# Designing a minibinder against a ChsH2 OB-fold protein

The target is a bacterial ChsH2 C-terminal OB-fold domain-containing protein.

Target sequence: MPEDFDRADCFTVEGKMALPYTYFAGKVGSRFITTLRDQKKILGVKCKTCNKVFVPPRQTCALCMEDVRENWVELKNEGEVTNYTVVRYDDRHLPRKAPFILAMVKLAGADTPMVHILEGIRPEKVKIGLKVKPVFAKEPTNTILDIDHFEPL

Starting binder sequence: GMEALLQAAQAELDREAKKKGVSKEEREEMKRDFRGRAEHFAQAMNITDDDLFEQLLQLLPAMMLQ

A model of the two together, with the target as the first chain:
């Protein structure tokens, strides 16, 4: 790990949003974000007791309450839409101009979905089960937006 | 749960806006608006899970402090 993760605050509060930087400053969140940023890899953690794979990773298994923070697994860069909503109004605090799609995406090998932006498809064509892949940000944000969006395979 | 996560996110938003000199009135409005968006999208996507709600909260304010 980089030396800057030995301190209580591994990330600065600079950039577009202070909230994600602060909450991703923990050791588990830091490895997830730095691996995503630097290697374009999406990590999760696997519980040894129930075998559930959590993405994004967490420190304890949500079902077994066991410590899972060191049991890292790499997920494939493919998944499917399990739910979605189309945002049809503009607000300066939303990540995109309307219309845009917020989706739940379950990566292959994961037992939990991720919430993220879906692009590259017209809203009326989106379906549950749509196969998707991540598109990684060209410039680092040091947030979950280092996956810039998901798009159809 | 979800209310505790929302209150923590609002407190963080308030702290960061205060550092940037945003008035108390504006910070209260920002927190109300943030809560409204979070509740709206959680309902729209049937989010009842704390991990999913936390992900949603992290995504929504990405553009608030530009």
């Amino acid at each position: 790990m980089p030396e800057d993760f030995d301190r209580a605050d591994c990330f600065t509060v600079e950039g577009k949003m202070a909230l994600p930087y602060t909450y991703f400053a923990g050791k588990v969140g830091s490895r997830f974000i730095t691996t995503l940023r630097d290697q374009k890899k999406i990590l999760g953690v696997k519980c040894k007791t129930c075998n559930k794979v959590f993405v994004p990773p967490r420190q304890t298994c949500a079902l077994c309450m066991e410590d899972v923070r060191e049991n890292w697994v790499e997920l494939k860069n493919e998944g499917e839409v399990t739910n979605y909503t189309v945002v049809r109004y503009d607000d300066r605090h939303l990540p995109r101009k309307a219309p845009f799609i917020l989706a739940m995406v379950k990566l292959a090998g994961a037992d939990t979905p991720m919430v993220h932006i879906l692009e590259g498809i017209r809203p009326e064509k989106v379906k549950i089960g749509l196969k998707v892949k991540p598109v990684f940000a060209k410039e680092p944000t040091n947030t979950i937006l280092d996956i810039d969006h998901f798009e159809p395979l | 749960g979800m209310e505790a996560l929302l209150q923590a996110a609002q407190a963080e938003l308030d702290r960061e806006a205060k550092k940037k000199g945003v008035s108390k009135e504006e910070r209260e409005e920002m927190k109300r608006d943030f809560r409204g968006r979070a509740e709206h999208f959680a309902q729209a996507m049937n989010i009842t899970d704390d991990d999913l709600f936390e992900q949603l909260l992290q995504l929504l304010p990405a553009m608030m402090l530009q």

Every structure and every effect on binding described here comes from computation, not from an experiment.

## Design 1

Problem: The starting binder is our reference. Its Ala62, in helix 3, only grazes the target's Lys16, Met17 and Leu145. How does changing alanine 62 to glutamine affect predicted recognition of the target?

Solution: Predicted recognition looks essentially the same, so we keep the reference. Gln62 just brushes the target's Leu19, apparently trading one marginal contact for another.

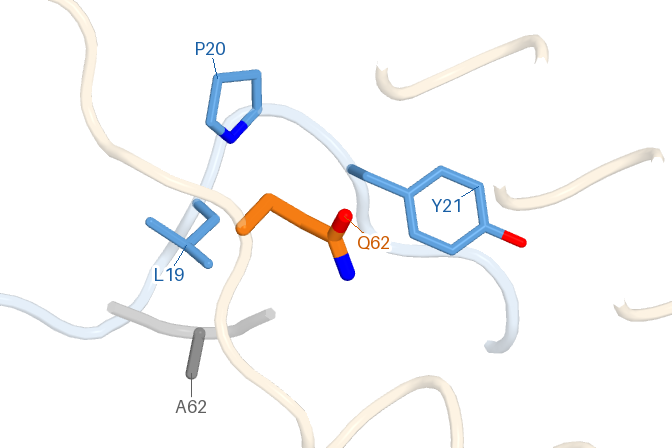
Alanine 62 to glutamine near the target's Leu19, Pro20 and Tyr21, with the old binder laid onto the new pose, the old side chain gray, the new one orange and target residues blue. In every panel, a dashed line is a polar contact in that particular model; the description keeps to bonds found in a majority of the models.

## Design 2

Problem: We change glutamate 16 to glutamine, phenylalanine 41 to glutamate, isoleucine 47 to proline and leucine 60 to glycine. Phe41, in helix 2, rests on the target's Val87, Tyr89, Leu94 and Leu102, and the loop residue Ile47 on its Met104. Leu60 grazes the target, and Glu16 has no lasting contact. Does this undermine what the reference does well?

Solution: Yes, predicted binding falls sharply, and no reliable pose emerges. A charge on a hydrophobic patch is a plausible cause, but proline and glycine could also disturb the fold.

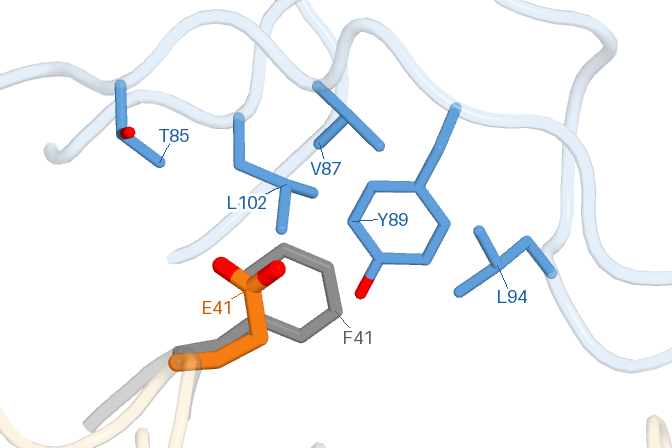
Phenylalanine 41 to glutamate, laid onto the earlier pose beside the target's Val87, Tyr89, Leu94 and Leu102.

## Design 3

Problem: The binder's Gln58, in helix 3, lies against the target's Phe24. Is glutamine 58 to phenylalanine a gain, a loss or neutral for predicted binding?

Solution: A large predicted gain, and this becomes the reference. Phe58 meets the target's Tyr21, Tyr23 and Phe24, an aromatic patch that probably prefers a nonpolar partner to an amide. The pose also shifts, bringing the binder's Glu26 and Glu29 into salt bridges with the target's Arg92.

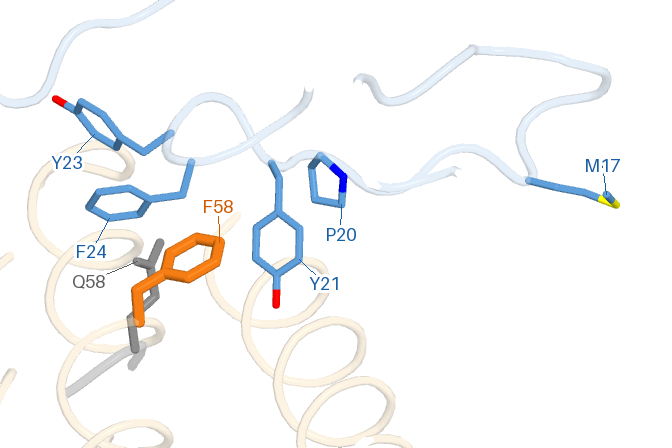
Glutamine 58 to phenylalanine, with the target's Tyr21, Tyr23 and Phe24.

## Design 4

Problem: With Phe58 on that aromatic patch, we change phenylalanine 58 to tryptophan. Should we expect a stronger binder or a weaker one?

Solution: A much weaker one is predicted. Trp58 keeps the target's Phe24 but leaves the tyrosines for Pro56 and Ile144. The pose moves, and the binder's Glu29, Met30 and Asp33 lose the target's His93. The larger ring seems too bulky to sit in the same way.

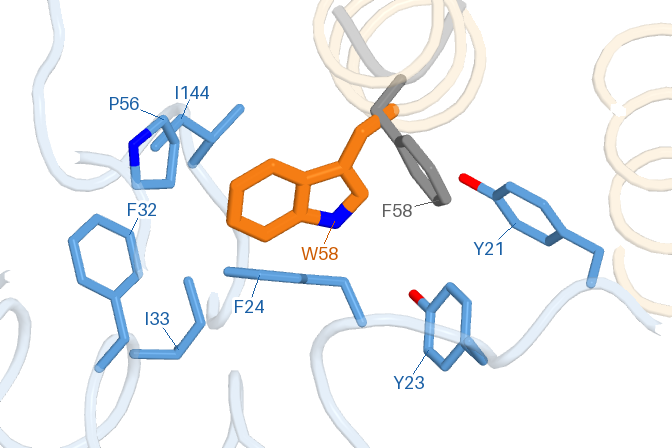
Phenylalanine 58 to tryptophan, with the target's Tyr21, Tyr23, Phe24, Pro56 and Ile144.

## Design 5

Problem: The binder's Glu29, in helix 2, pairs with the target's Arg92 and leans on its His93. What does glutamate 29 to arginine do to recognition?

Solution: Predicted recognition suffers badly. Arg29 puts a positive charge close to the target's Arg92, so repulsion probably replaces attraction. The binder's Asp33 also loses its hydrogen bond to the target's His93.

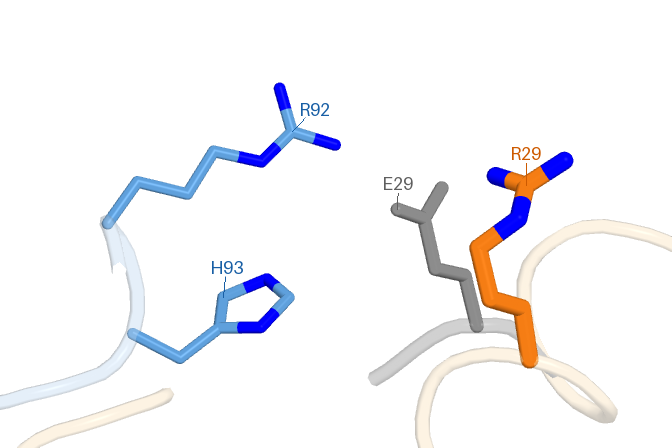
Glutamate 29 to arginine, with the target's Arg92 and His93.

## Design 6

Problem: Ala4, early in the binder's helix 1, hardly reaches the target's Pro20. Does alanine 4 to serine undermine the reference?

Solution: No, it builds on it: predicted binding improves, and we carry serine forward. Ser4 has no consistent contact with the target, so the contacts do not explain the gain.

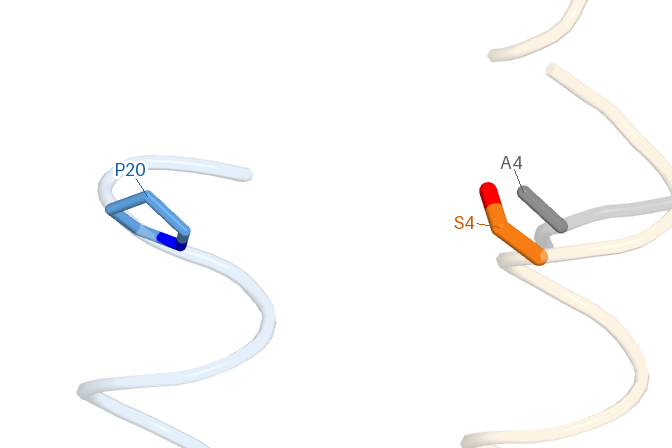
Alanine 4 to serine, with the target's Pro20.

## Design 7

Problem: The binder's Met45, in helix 2, nestles among the target's Tyr84, Thr85, Leu102 and Met104, while its backbone hydrogen-bonds to Asn83. Label methionine 45 to tryptophan as gain, loss or neutral.

Solution: A large predicted loss, with no dependable pose. A site that accepts a slender, flexible chain probably lacks room for a rigid double ring.

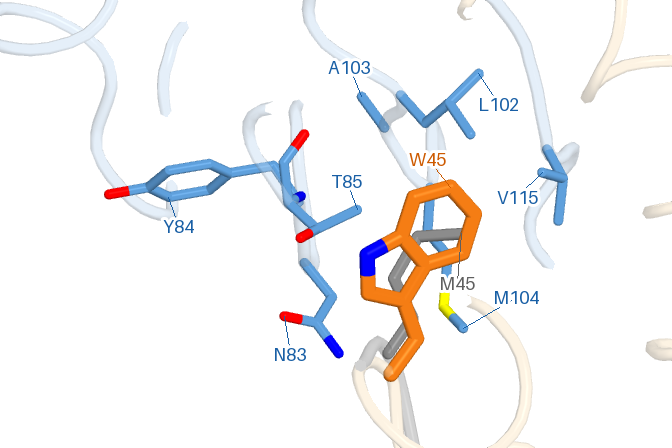
Methionine 45 to tryptophan, laid onto the earlier pose beside the target's Asn83, Tyr84, Thr85, Leu102 and Met104.

## Design 8

Problem: We change methionine 45 to isoleucine, at the same site, and alanine 62 to methionine. Ala62 currently sits against the target's Thr143 and Leu145. Is the result stronger or weaker?

Solution: It is predicted to be much weaker. Ile45 keeps methionine's partners and Met62 adds the target's Ile144, yet the pose shifts and the binder's Leu56 leaves the target's Val115. Branching at 45 or bulk at 62 may be responsible, since touching the same residues need not mean fitting them equally well.

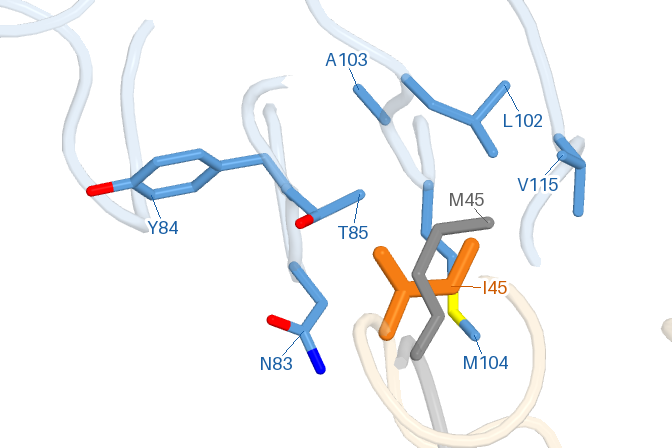
Methionine 45 to isoleucine, with the target's Asn83, Tyr84, Thr85, Leu102 and Met104.

## Design 9

Problem: We change glutamate 29 to phenylalanine, phenylalanine 41 to leucine, leucine 52 to histidine and alanine 62 to methionine. On the target, Glu29 pairs with Arg92, Phe41 covers Val87, Leu94 and Leu102, Leu52 meets Met104 and Pro113, and Ala62 meets Thr143 and Leu145. How does recognition respond?

Solution: Predicted recognition drops steeply. His52 gains a hydrogen bond to the target's Pro113 backbone, but Phe29 loses the salt bridge, Leu41 retains only the target's Leu102, and Met62 scarcely makes contact. Together these losses probably outweigh the new bond.

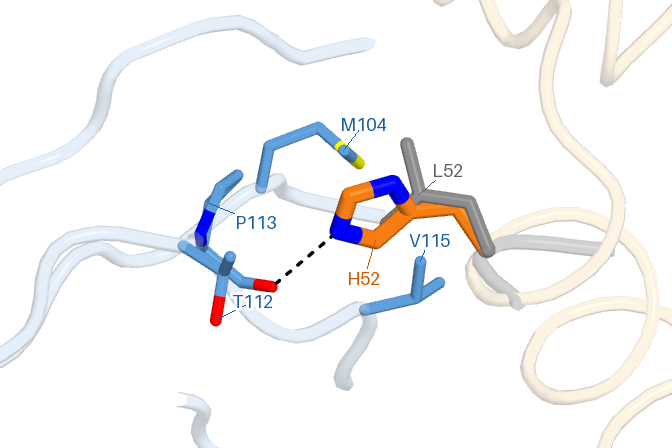
Leucine 52 to histidine, with the target's Met104, Pro113 and Val115.

## Design 10

Problem: In helix 3 we change aspartate 51 to glutamate and leucine 60 to phenylalanine. Asp51 forms a salt bridge with the target's Arg58 and both touches and hydrogen-bonds to its Tyr23. Leu60 skims the target's Leu94. Does this pair undermine the reference?

Solution: Yes, predicted binding weakens. Glu51 keeps the salt bridge but loses the target's Tyr23, while Phe60 reaches its Leu102. The longer acid may fit less neatly, though either change could be responsible.

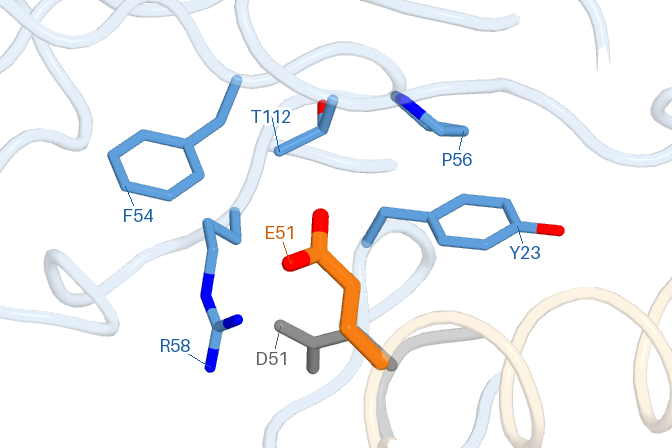
Aspartate 51 to glutamate, with the target's Tyr23 and Arg58.

## Design 11

Problem: We change phenylalanine 41 to threonine, aspartate 51 to histidine, glutamine 55 to glycine and methionine 63 to leucine. Phe41 covers its hydrophobic patch, and Asp51 pairs with the target's Arg58. Gln55 hydrogen-bonds to the target's backbone at Pro113 and Val115, and Met63 lies on its Leu94, Ile117 and Leu145. Gain, loss or neutral?

Solution: A predicted loss, with a shifted pose. Leu63 keeps the same partners, and His51 trades the salt bridge for hydrogen bonds to the target's Val55, Pro56 and Thr112. Thr41 and Gly55 give up nearly all contact, which probably contributes.

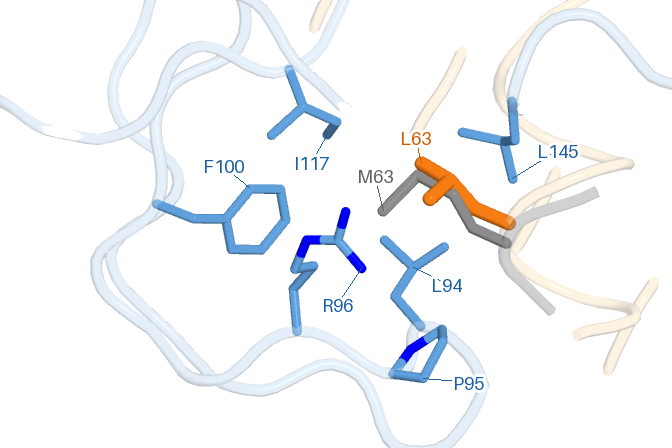
Methionine 63 to leucine, with the target's Leu94, Ile117 and Leu145.

## Design 12

Problem: We change aspartate 51 to glutamate and leucine 56 to lysine. Asp51 engages the target's Tyr23 and Arg58, and Leu56, also in helix 3, rests on its Val115. Stronger or weaker?

Solution: Far weaker in the prediction, and the binder docks differently. Glu51 only brushes the target's Pro113, and Lys56 its Phe24. A charge in place of the leucine is a likely culprit, although this design does not isolate it.

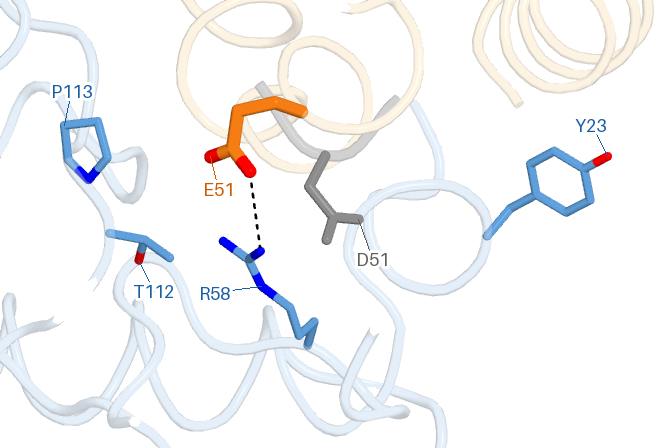
Aspartate 51 to glutamate, with the target's Tyr23, Arg58 and Pro113.

## Design 13

Problem: Consider leucine 56 to glutamate alone, again where the binder meets the target's Val115. What happens to recognition?

Solution: Predicted recognition suffers greatly, and no convincing pose is found. Together with the lysine design, this suggests that the position needs a hydrophobic side chain. Burying either charge against valine would cost it its surrounding water.

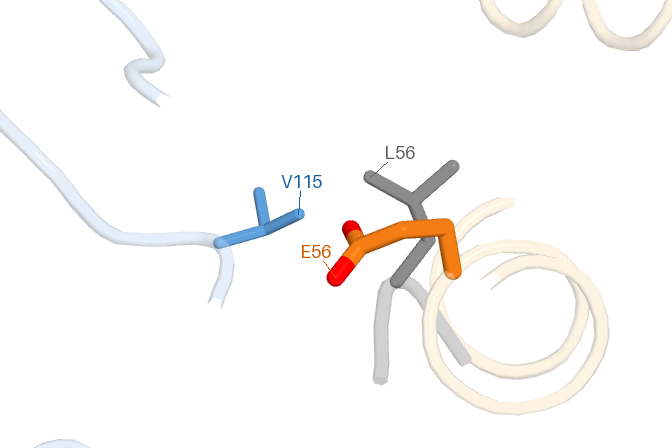
Leucine 56 to glutamate, with the target's Val115.

## Design 14

Problem: We change methionine 30 to leucine, arginine 37 to lysine, glutamine 55 to glutamate and methionine 64 to phenylalanine. Both methionines touch the target's His93, Arg37 pairs with its Asp91, and Gln55 bonds to its backbone at Pro113 and Val115. Does this undermine the reference?

Solution: No, predicted binding keeps pace, and the reference stays. The pose shifts, with Lys37 and Phe64 preserving their contacts and Leu30 loosening. Glu55 loses its backbone bonds but gains a salt bridge to the target's Arg58, which may compensate.

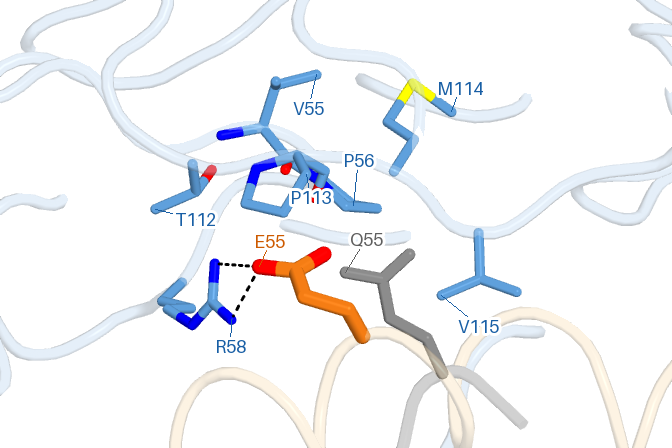
Glutamine 55 to glutamate, with the target's Arg58, Pro113 and Val115.

## Design 15

Problem: We change lysine 20 to arginine and arginine 37 to tyrosine. Lys20, in helix 1, has no regular target partner. Arg37, in helix 2, lies along the target's Tyr89 and Leu94 and forms a salt bridge with Asp91. Gain, loss or neutral?

Solution: A predicted gain, and both changes enter the reference. Tyr37 hydrogen-bonds to the target's Asp91 and His93 backbone, and lies against His93 and Leu94. A ring with a hydroxyl seems to suit this partly polar loop. Arg20 makes no lasting contact, but we cannot exclude a contribution from it.

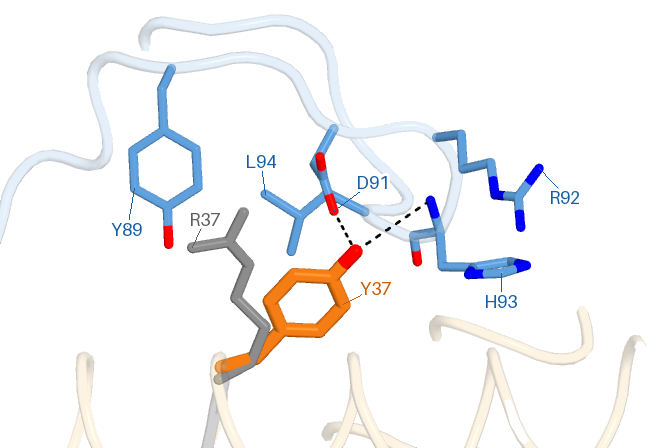
Arginine 37 to tyrosine, with the target's Tyr89, Asp91, His93 and Leu94.

## Design 16

Problem: The binder's Glu26, in helix 2, hydrogen-bonds to the target's His93. Does glutamate 26 to methionine give a stronger binder or a weaker one?

Solution: A weaker one is predicted. Met26 leans on the target's Arg92, but the hydrogen bond is gone. Nonpolar contact seems a poor substitute for an acid beside this basic loop.

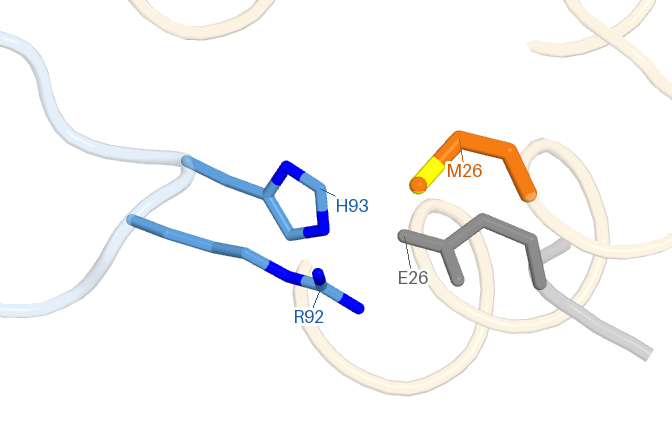
Glutamate 26 to methionine, with the target's Arg92 and His93.

## Design 17

Problem: We change glutamate 16 to glutamine, phenylalanine 58 to methionine, proline 61 to alanine and alanine 62 to threonine. Glu16 and Pro61 lack steady contacts. Phe58 now touches the target's Phe24 and Ile144, and Ala62 its Thr143 and Leu145. How does recognition fare?

Solution: Predicted recognition improves, and this becomes the reference. Met58 lies on the target's Leu19 and Phe24, and Thr62 keeps alanine's partners. The binder's Gln16, Ala61 and Leu65 all gather on the target's Met17. Removing proline may also steady helix 3, but no single change can claim the credit.

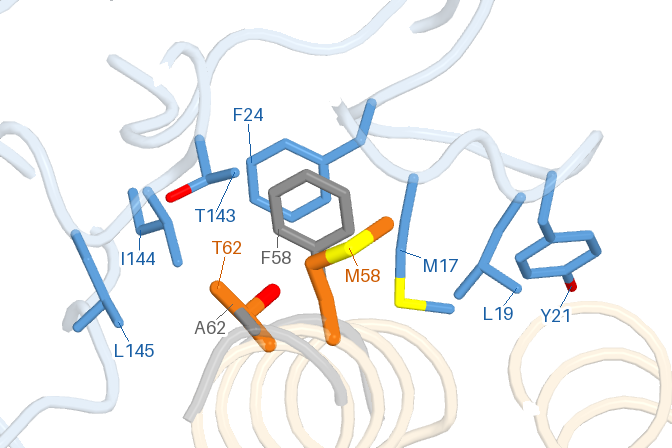
Phenylalanine 58 to methionine and alanine 62 to threonine, with the target's Met17, Leu19, Phe24, Thr143 and Leu145.

## Design 18

Problem: We change glutamate 12 to leucine, aspartate 33 to glutamate, leucine 52 to alanine and methionine 63 to alanine. On the target, Glu12 touches Ala18 and Leu19, Asp33 hydrogen-bonds to His93, Leu52 meets Pro113, and Met63 meets Pro95 and Ile117. Does this undermine the reference?

Solution: Yes, predicted binding declines, and the pose shifts. Glu33 keeps the hydrogen bond, but Leu12 loses contact, Ala52 only skims the surface and Ala63 no longer reaches the target's Ile117. The alanines probably leave hydrophobic space unfilled.

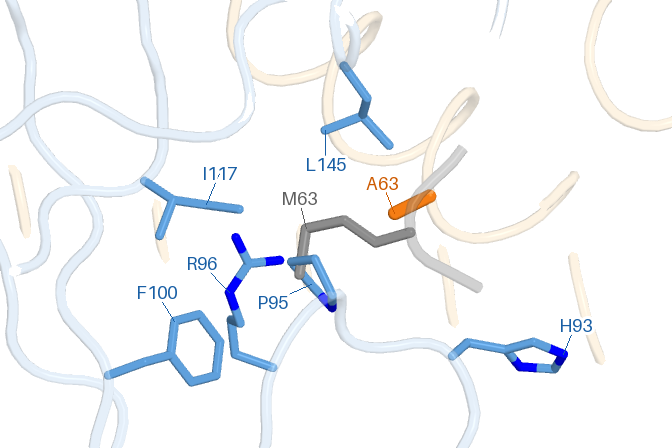
Methionine 63 to alanine, with the target's Pro95 and Ile117.

## Design 19

Problem: We change aspartate 51 to lysine and alanine 61 to valine. Asp51 engages the target's Tyr23 and Arg58, and Ala61 its Met17. Gain, loss or neutral?

Solution: A predicted loss. The binder adopts another pose, in which neither new residue holds a contact. Lys51 may be repelled by the target's Arg58, and the branched valine may suit the helix less well.

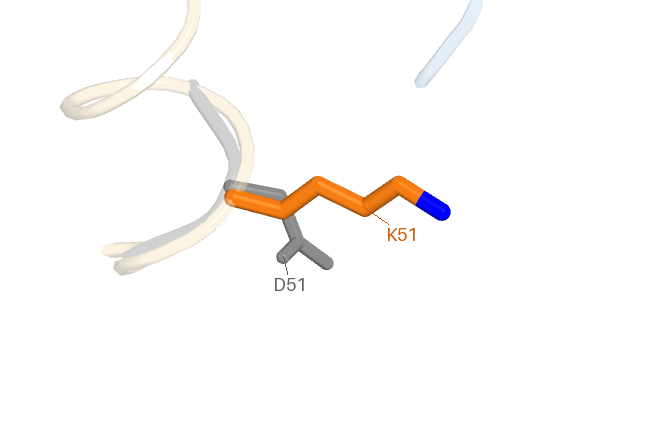
Aspartate 51 to lysine, with the old binder laid onto the new pose and no target residue close enough to draw.

## What the predictions favor

The best binder is design 17, predicted to bind far better than the start, with a confidently modelled interface. It carries the new residues Ser4, Gln16, Arg20, Tyr37, Met58, Ala61 and Thr62.

Final binder sequence: GMESLLQAAQAELDRQAKKRGVSKEEREEMKRDFRGYAEHFAQAMNITDDDLFEQLLMLLATMMLQ

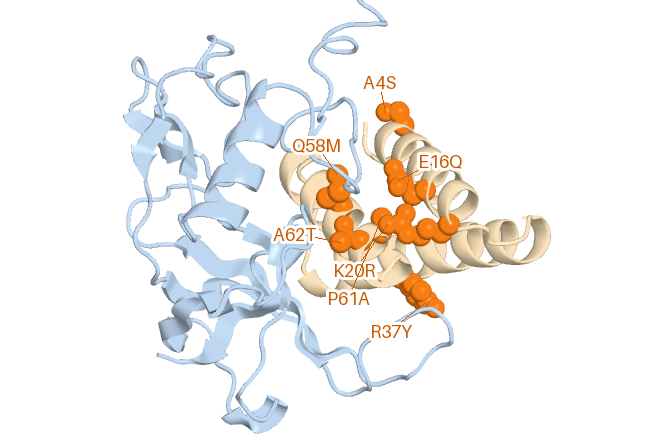
The final complex, with the target pale blue, the binder pale orange and side chains that differ from the start as orange spheres.

The predictions favor a well-fitted hydrophobic core. The binder's Met45 sits among the target's Tyr84, Thr85, Leu102 and Met104, and its Leu56 rests on the target's Val115. Binder position 58, beside the target's Phe24, accepts phenylalanine or methionine. The binder's Phe41, Leu52 and Met63 also appear worth keeping, though they are only altered alongside other changes.

Around that core, the predictions favor complementary polar groups: acids at binder positions 26 and 29 for the target's Arg92 and His93, and probably tyrosine at 37 for its Asp91 and aspartate at 51 for its Arg58. The binder's Gln55 bonds to the target's backbone, although a design with glutamate there keeps pace.

On the binder, they argue against tryptophan at 45 or 58, charge at 56, a positive residue facing the target's arginines, and trimming side chains that fill hydrophobic sites.